The target was a phospholipase/carboxylesterase/thioesterase domain-containing protein from Mesangiospermae.

Target sequence: MKNFLVTFGRIYGVIKLGIGGFSMGAATSLYCATCFIHGKYENGDLYPTNLSAVVGLSGWLPCSKNLKAKIERHDEVARRVASLPILLCHGKGDDVVPYKLGEKSALALSSNGFENMTFKSYNGLGHYTIPEEMEDVCTWLTSKLGLDSR

Starting minibinder sequence: EKYAKDFVKFFRKLSKKFGGLFVILSPASENKEEEKEVIKAIIKFLKKRLKEVEKNKDSKHIIEVVKIQLSLYERFLKRLS

In silico complex, binder last:
């Protein structure tokens, strides 16, 4: 993963990277986002591209207990946390990943300084996606990744 | 042409490696026609992959993720048109 991003970035310039998932994949995407908020390799070199967007569909935030400690260690990390766009979408009728777990995840993110986090809920939606949700995701991604100016 | 081919190859590797996730890349191209060609190539790949995952009866989760990716890129292309 990291090696491909660095190589591609050197050859073709900066790219904007978004990551997301549905259900367990959404949880994985959120976890990865909390791990990549440093934006640097161990030796202090900057990544050639930062994570520009995170989308979680019908998921949850794992391992939230350690989140505050990770953020409070570095001013640069706090700045990245505040600016990282995150979209969480969840159906109020979801009985597989309960809606309250999605809502709790959104609150955990916003209380830990993820100020560019958006939570969208959908009445009557269960554990699946619908066209309205997908259009909302597309609109949001277009804005956050700069696709609307093209 | 080389840029679009390399971008699609890179996208395919990421998509396979992150099976349960979807990856969205914004091409760093100054040429709108080249960007459209990249997006069209990604859509072609995702349509082929959707047929593969449905035919092989891969997990519902993987099928849903590929459908989500395809829907997003088709909507991106529509907005560029």
């Amino acid at each position: 993963m990291k090696n491909f991003l660095v190589t591609f970035g050197r050859i073709y310039g900066v790219i904007k990277l978004g990551i997301g998932g549905f259900s367990m994949g959404a949880a994985t995407s959120l976890y990865c986002a909390t791990c990549f908020i440093h934006g640097k390799y161990e030796n202090g070199d900057l990544y050639p591209t930062n994570l520009s967007a995170v989308v979680g569909l019908s998921g949850w935030l794992p391992c939230s207990k350690n989140l505050k400690a990770k953020i409070e260690r570095h001013d640069e990390v706090a700045r990245r946390v505040a600016s990282l766009p995150i979209l969480l979408c969840h159906g109020k009728g979801d009985d597989v990943v309960p809606y309250k777990l999605g809502e709790k995840s959104a609150l955990a993110l916003s209380s830990n300084g993820f100020e560019n986090m958006t939570f969208k809920s959908y009445n009557g939606l269960g554990h699946y996606t619908i066209p309205e949700e997908m259009e909302d995701v597309c609109t949001w991604l277009t804005s956050k990744l700069g696709l609307d100016s093209r | 042409e080389k840029y679009a081919k390399d971008f699609v190859k890179f996208f395919r590797k990421l998509s396979k490696k992150f099976g349960g996730l979807f990856v969205i890349l914004s091409p760093a191209s100054e040429n709108k026609e080249e960007e459209k060609e990249v997006i069209k190539a990604i859509i072609k790949f995702l349509k082929k992959r959707l047929k593969e995952v449905e035919k092989n009866k891969d997990s519902k989760h993987i099928i849903e993720v590929v459908k989500i990716q395809l829907s997003l890129y088709e909507r991106f292309l529509k907005r560029l048109s």

All complexes described here were modeled, and all binding outcomes are predictions rather than measurements.

## Trial 1

Phe22→Arg/Glu35→Gly sent computed binding far below that of the parent, the best design so far and at this point the starting sequence. The binder's Phe22 had paired its strand backbone with target Gly20 and packed against target Gly21, Val55 and Leu57. Its Glu35, in helix 2, had formed a salt bridge with target Arg150. The variant had no reliable pose, but placing a charge on a nonpolar patch and removing an ion pair were both plausible costs.

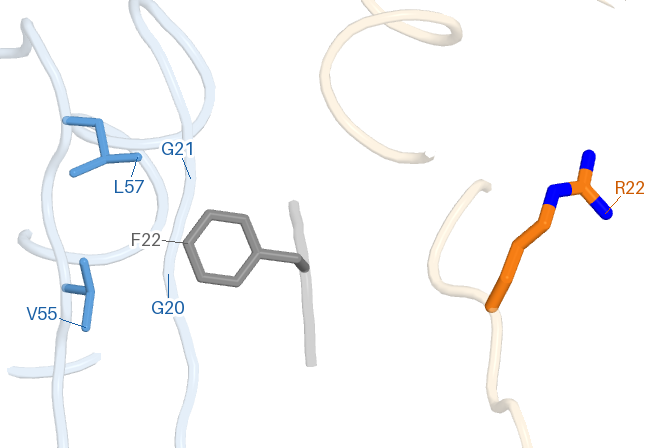
Phe22→Arg laid onto the parent's pose, with the old side chain gray, the new one orange and target Gly20, Gly21, Val55 and Leu57 blue. Here and below, any dashes link polar atoms that lie close in one sampled model; the description keeps to bonds found in a majority of the models.

## Trial 2

With Phe7→Trp/Lys13→His/His61→Met, the binder underperformed in silico. In the parent's helix 1, Phe7 and Lys13 had rested on target Phe8 and Phe4, respectively, while His61 in helix 3 only grazed the target. The larger tryptophan may have fitted poorly, though without a dependable model no swap could be singled out.

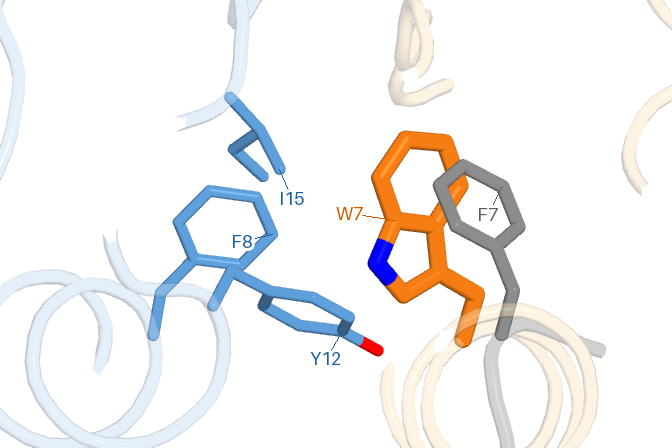
Phe7→Trp beside target Phe8, Tyr12 and Ile15.

## Trial 3

Computed binding went down with Phe18→Lys/His61→Phe/Phe76→Tyr, and the variant could not be placed with confidence. The binder's loop residue Phe18 had touched target Met1, and its Phe76, in helix 3, had lain against target Cys138, Leu141 and Leu147. Both swaps added polarity to nonpolar contacts, perhaps outweighing anything a phenylalanine at 61 offered.

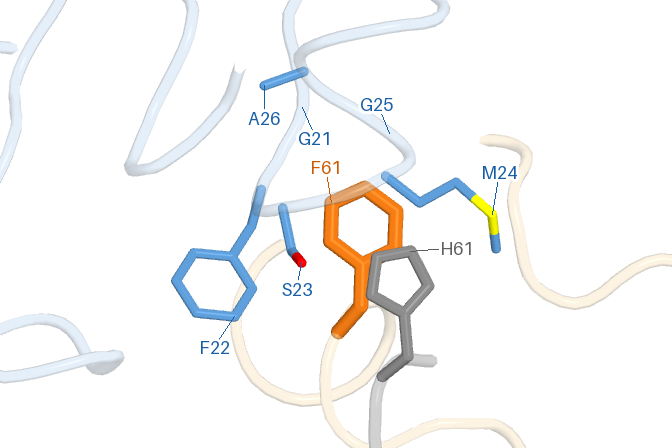
His61→Phe laid onto the parent's pose, near target residues Gly21 through Ala26.

## Trial 4

Leu14→Gln/Leu21→Asn underperformed the parent in silico. The binder's Leu14, in helix 1, had contacted target Met1, and its loop residue Leu21 had sat on target Gly25 and Thr28. No clear pose emerged. Amides are costly to bury without hydrogen-bond partners, which may have made them poor substitutes for these leucines.

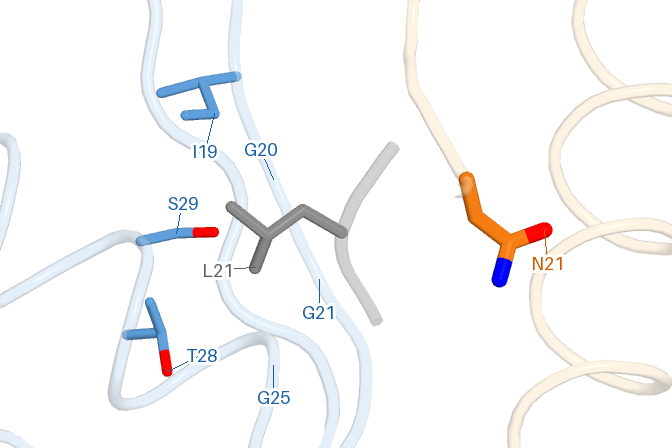
Leu21→Asn laid onto the parent's pose, near target Ile19, Gly25, Thr28 and Ser29.

## Trial 5

Leu21→Asn/Leu72→Gln caused a steep fall in computed binding and left the pose uncertain. The binder's Leu72 had projected from helix 3 onto target Met134, Val137, Cys138 and Leu141, a hydrophobic helical face. Since the same asparagine had accompanied a smaller loss in trial 4, position 72 appeared less tolerant of glutamine than position 14.

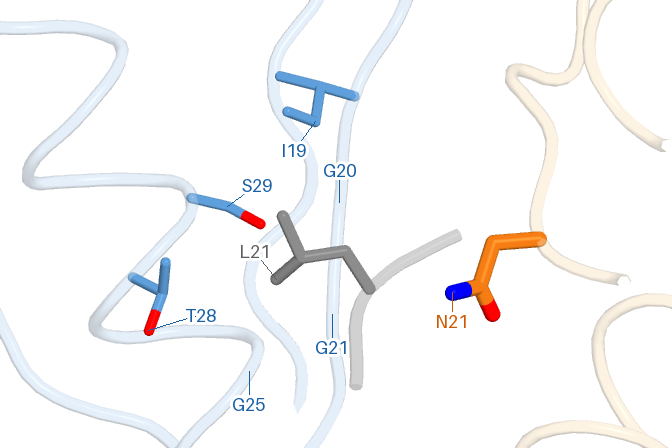
Leu21→Asn laid onto the parent's pose, with target Ile19 through Gly21, Gly25, Thr28 and Ser29.

## Trial 6

The Phe7→His/Pro27→Ala variant underperformed badly in silico. Histidine offered a smaller, more polar ring where the binder's Phe7 had met target Phe8. The binder's Pro27 had made no lasting contact, but may have stiffened the loop following the strand. With no trustworthy pose, these explanations could not be separated.

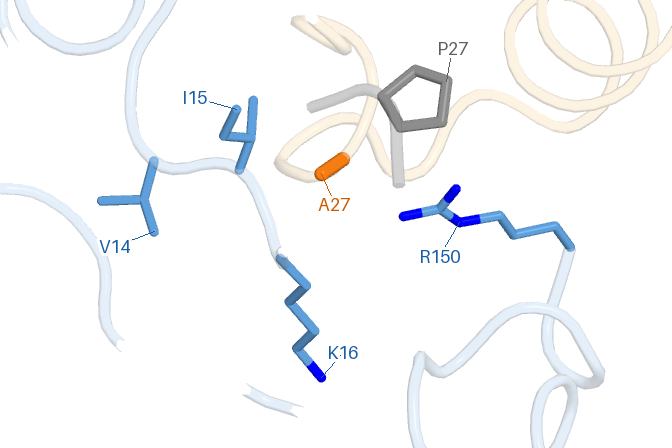
Pro27→Ala laid onto the parent's pose, near target Val14, Ile15, Lys16 and Arg150.

## Trial 7

After Glu35→Trp/Leu72→Lys, computed binding dropped sharply. Tryptophan could not reproduce the salt bridge to target Arg150, and lysine brought a charge to the site facing target Val137 and Leu141. Although no pose was reliable, the result agreed with trial 5 in suggesting that binder position 72 needed a nonpolar side chain.

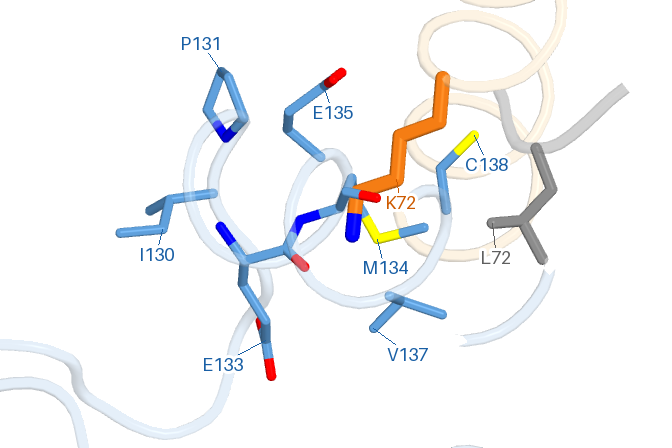
Leu72→Lys laid onto the parent's pose, near target Met134, Glu135, Val137 and Cys138.

## Trial 8

Asn31→Ser/Ser71→Asp outperformed the parent in silico and replaced it. In the binder's helix 3, Ser71 had only brushed target Met134, whereas Asp71 packed against it. Loop position 31 had no steady contact before or after. Meanwhile, binder Glu64 and Ile68 lost their contacts with target Thr129, and binder Ile24 lost target Leu141. The fuller contact at 71 may have helped, but this exchange did not clearly explain the gain.

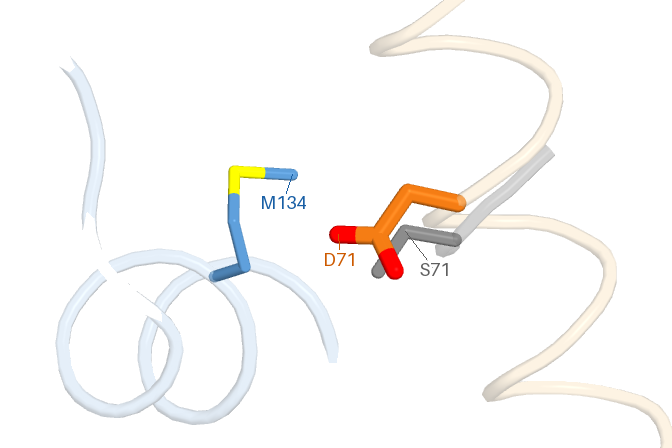
Ser71→Asp beside target Met134.

## Trial 9

Phe10→Tyr/His61→Tyr/Arg79→Tyr drove computed binding far down, and no convincing pose was found. The parent's Phe10, in helix 1, had nestled among target Phe4, Leu5 and Phe8, where an added hydroxyl might have been unwelcome. Its Arg79, late in helix 3, had formed a salt bridge with target Glu135 and a hydrogen bond with Thr139. Tyrosine could not supply that charge, though the similar-looking swaps at 10 and 61 may also have contributed.

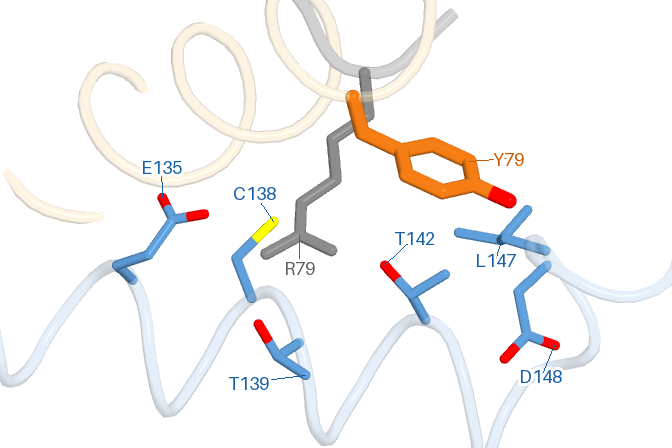
Arg79→Tyr laid onto the parent's pose, near target Glu135, Cys138, Thr139 and Thr142.

## Trial 10

With Ser26→Met/Ala28→Lys/Val65→Gln, computed binding went up greatly, and the variant became the parent. The binder's loop residue Ser26 had hydrogen-bonded to the backbones of target Lys16 and Leu145. Met26 gave up those bonds and packed against target Leu145 and Leu147, partners well suited to its flexible, nonpolar side chain. In helix 3, Val65 had made no steady contact, but the longer Gln65 hydrogen-bonded to the backbone of target Phe22. Binder position 28 lost its faint touch on target Val14.

Elsewhere, the binder's helix 1 gained contacts with target Phe4, Phe8 and Ile15, while the salt bridge from binder Glu35 to target Arg150 disappeared and so seemed dispensable. Met26 and Gln65 were both plausible contributors, but neither was tested alone.

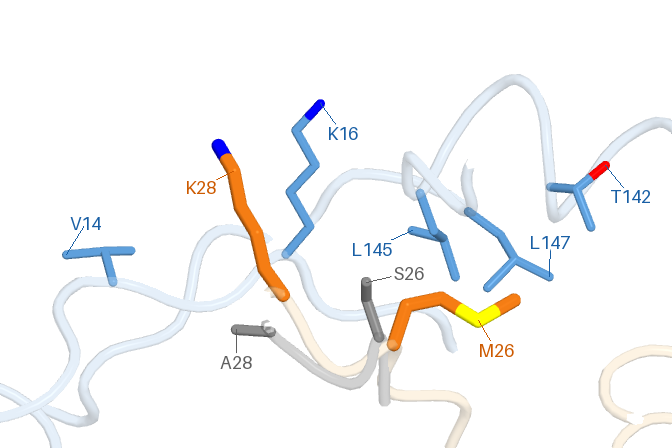
Ser26→Met and Ala28→Lys near target Val14, Lys16, Thr142, Leu145 and Leu147.

## Trial 11

Phe7→Ile/Phe10→Lys/Gly20→Glu underperformed by a wide margin in silico. The pose shifted, and binder positions 7 and 10 left target Phe8 for Phe36 and Tyr47. Lys10 hydrogen-bonded to target Tyr47 and the Lys40 backbone, while the binder's Tyr3 and Asp6 lost target Tyr12. Glu20, in a binder loop, hardly reached the target. The new polar contacts apparently did not make up for the original aromatic packing.

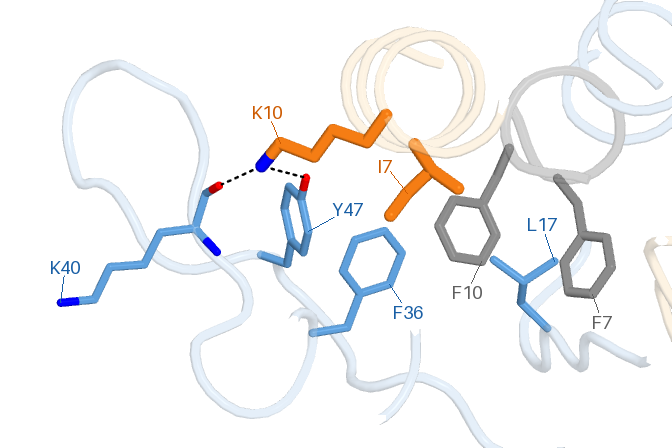
Phe10→Lys and Phe7→Ile near target Leu17, Phe36, Lys40 and Tyr47, with the old binder laid onto the new pose.

## Trial 12

A large drop in computed binding followed His61→Tyr/Arg79→Phe. Binder position 61 moved from target Met24 to Ser23. Phe79 settled against target Leu147 and Asp148, abandoning the arginine's salt bridge to Glu135 and hydrogen bond to Thr139. Those polar partners probably suited arginine better, but this trial and trial 9 both included Tyr61, which could have shared the blame.

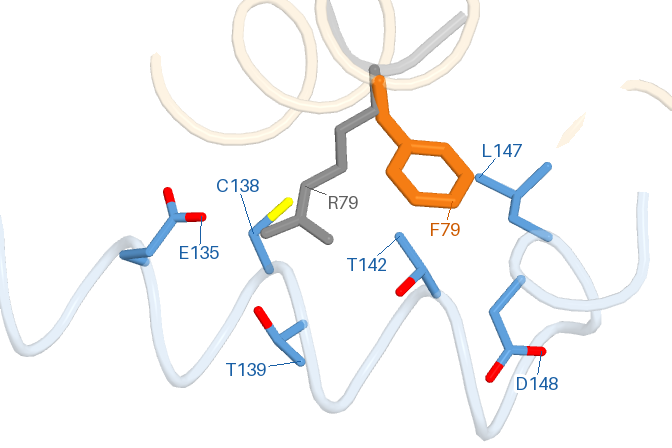
Arg79→Phe among target Glu135, Cys138, Thr139, Leu147 and Asp148.

## Trial 13

Gly20→Tyr/Leu72→Tyr fell far short of the parent in silico. The binder's Gly20 had barely met target Gly25, while its Leu72 had lain on the face formed by target Met134, Val137, Cys138 and Leu141. The variant's pose was unresolved. Tyrosine may have been too bulky or polar at 72, and losing glycine may have strained the loop.

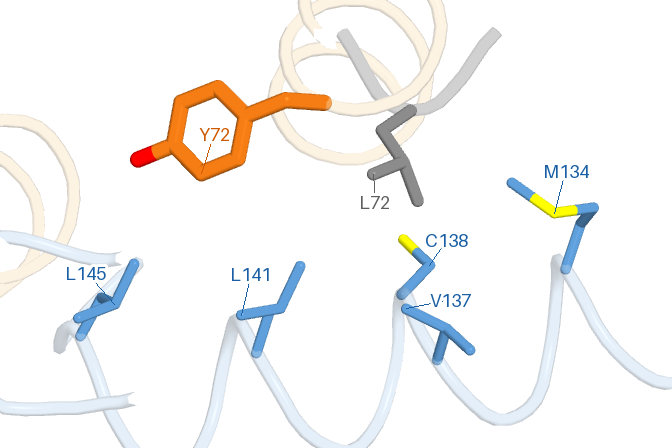
Leu72→Tyr laid onto the parent's pose, near target Met134, Val137, Cys138, Leu141 and Leu145.

## Trial 14

Computed binding declined with Phe7→Ile/Gly20→Glu/Glu35→Thr. The pose shifted again: the binder's Ile7 lay on target Leu5 and Leu17 instead of Phe8, and its Tyr3 and Asp6 lost target Tyr12. Binder Glu20 made only marginal contact. Binder Thr35 gained a hydrogen bond to target Arg150, but this seemingly did not offset the displacement of helix 1.

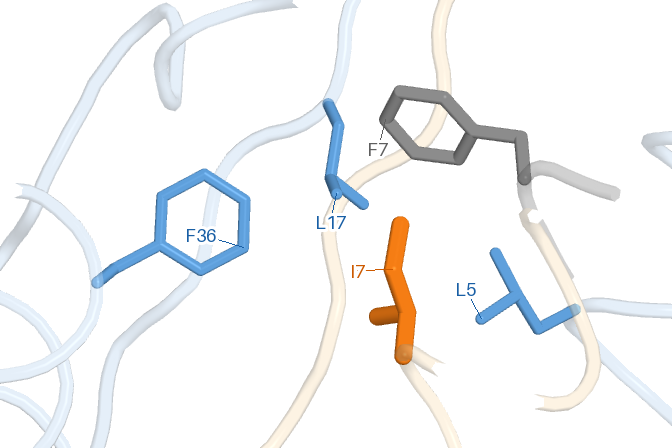
Phe7→Ile near target Leu5, Leu17 and Phe36, with the old binder laid onto the new pose.

## Trial 15

The binder carrying Leu21→Ala/His61→Arg/Ile68→Leu underperformed in silico. Its Leu21 had packed against target Ile19, Thr28 and Ser29, whereas the short alanine only skimmed that area. Binder Arg61 kept the contact with target Met24, and Leu68 in helix 3 kept target Phe22 and Met134 but traded Leu57 for Thr129. An underfilled site at 21 was a likely cost, although the swap at 68 also gave up a hydrophobic partner.

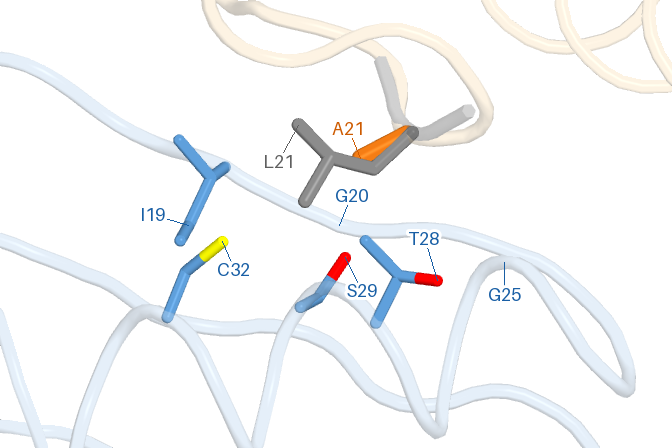
Leu21→Ala near target Ile19, Gly25, Thr28, Ser29 and Cys32.

## Trial 16

Leu21→Ile/Asp58→Glu/His61→Leu raised computed binding, and all three swaps were carried forward. The binder's Ile21 retained target Ile19, Thr28 and Ser29 and added Gly25. Its Leu61 covered target Phe22 as well as Met24, both natural partners for an aliphatic side chain. Loop position 58 made no steady contact in either form. Fuller nonpolar packing probably helped, though the credit could not be divided among the swaps.

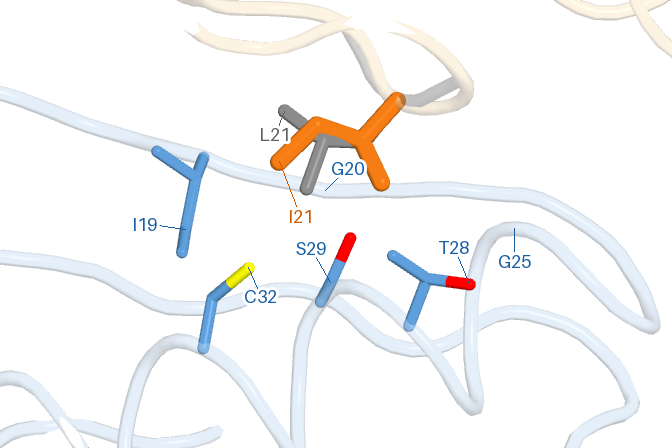
Leu21→Ile near target Ile19, Gly25, Thr28, Ser29 and Cys32.

## Trial 17

Tyr3→Leu/Phe7→Ile/Val23→Ile lowered computed binding. In the binder's helix 1, position 3 moved from target Tyr12 to Val14, and position 7 from target Phe8 to Ile15. Binder Asp6 lost both aromatic partners and formed a salt bridge with target Arg10. On the binder's strand, Ile23 only grazed target Leu17, against which valine had packed. The rings at 3 and 7 may have been what held helix 1 against the target's aromatic residues.

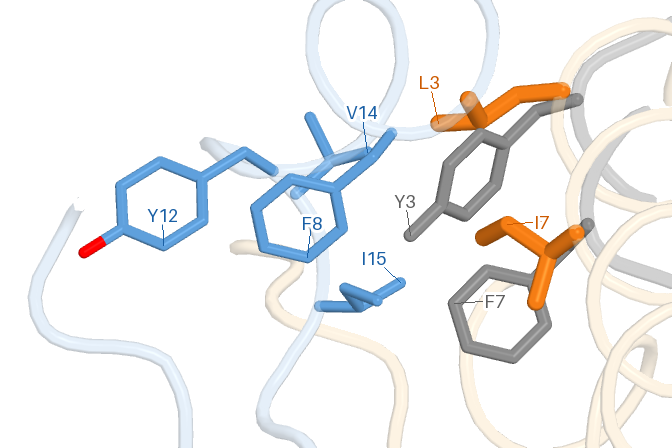
Phe7→Ile and Tyr3→Leu near target Phe8, Tyr12, Val14 and Ile15.

## Trial 18

With Val8→Ala/Gly20→Glu/Glu35→Thr, the design underperformed severely in silico. The binder's Ala8, in helix 1, gained a contact with target Leu5, and its Thr35 again hydrogen-bonded to target Arg150. However, the pose shifted and binder Tyr3 and Asp6 left target Tyr12, even with Phe7 retained. Every variant with Gly20→Glu had shifted, suggesting that the binder's glycine mattered for loop shape despite scarcely touching the target.

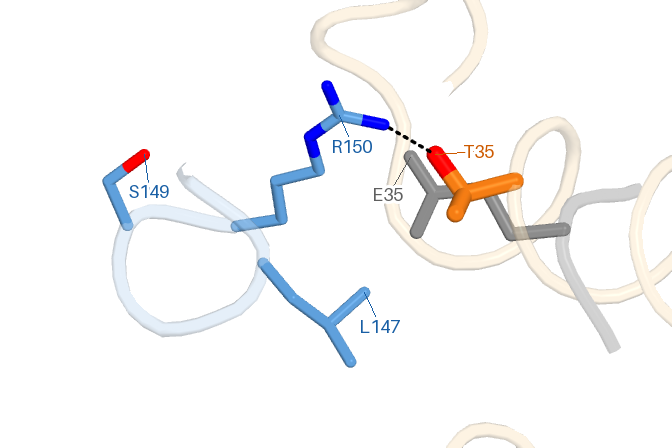
Glu35→Thr near target Leu147, Ser149 and Arg150.

## The final design

The best design came from trial 16 and carried Leu21→Ile/Ser26→Met/Ala28→Lys/Asn31→Ser/Asp58→Glu/His61→Leu/Val65→Gln/Ser71→Asp. It far outperformed the starting binder in silico, and its interface was modeled with confidence.

Final sequence: EKYAKDFVKFFRKLSKKFGGIFVILMPKSESKEEEKEVIKAIIKFLKKRLKEVEKNKESKLIIEQVKIQLDLYERFLKRLS

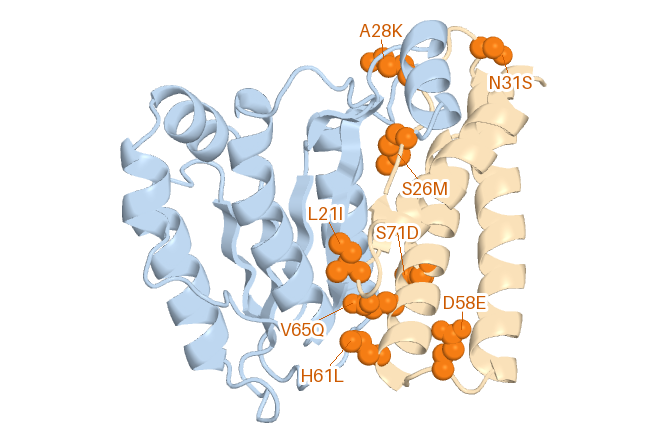
The whole final complex, with the target pale blue, the binder pale orange and the side chains that differ from the start as orange spheres.

## What the predictions favored

The predictions favored hydrophobic packing on both sides of a paired strand, though the grouped swaps left each individual preference an inference. At the center, binder Phe22 and Ile24 made backbone hydrogen bonds to target Gly20 and Gly18. The preferred neighbors were glycine at 20, a substantial aliphatic residue such as isoleucine at 21, and methionine at 26 against target Leu145 and Leu147.

In the binder's helix 1, the favored arrangement kept aromatic residues at 3, 7 and 10 against target Tyr12, Phe8 and Leu5, with Asp6 hydrogen-bonded to Tyr12. In helix 3, it placed Leu61 and Ile68 against target Phe22, and Leu72 and Phe76 against target Cys138 and Leu141. Polar residues suited sites with a matching partner: binder Gln65 at the backbone of target Phe22, and binder Arg75 and Arg79 at target Glu135.

The predictions disfavored designs with polar or charged side chains at binder positions 21, 22 or 72, alanine at 21, replacements for Phe7, Phe10 or Gly20, or aromatic rings at 61 and 79. New contacts did not rescue computed binding when helix 1 lost its place against target Phe8 and Tyr12.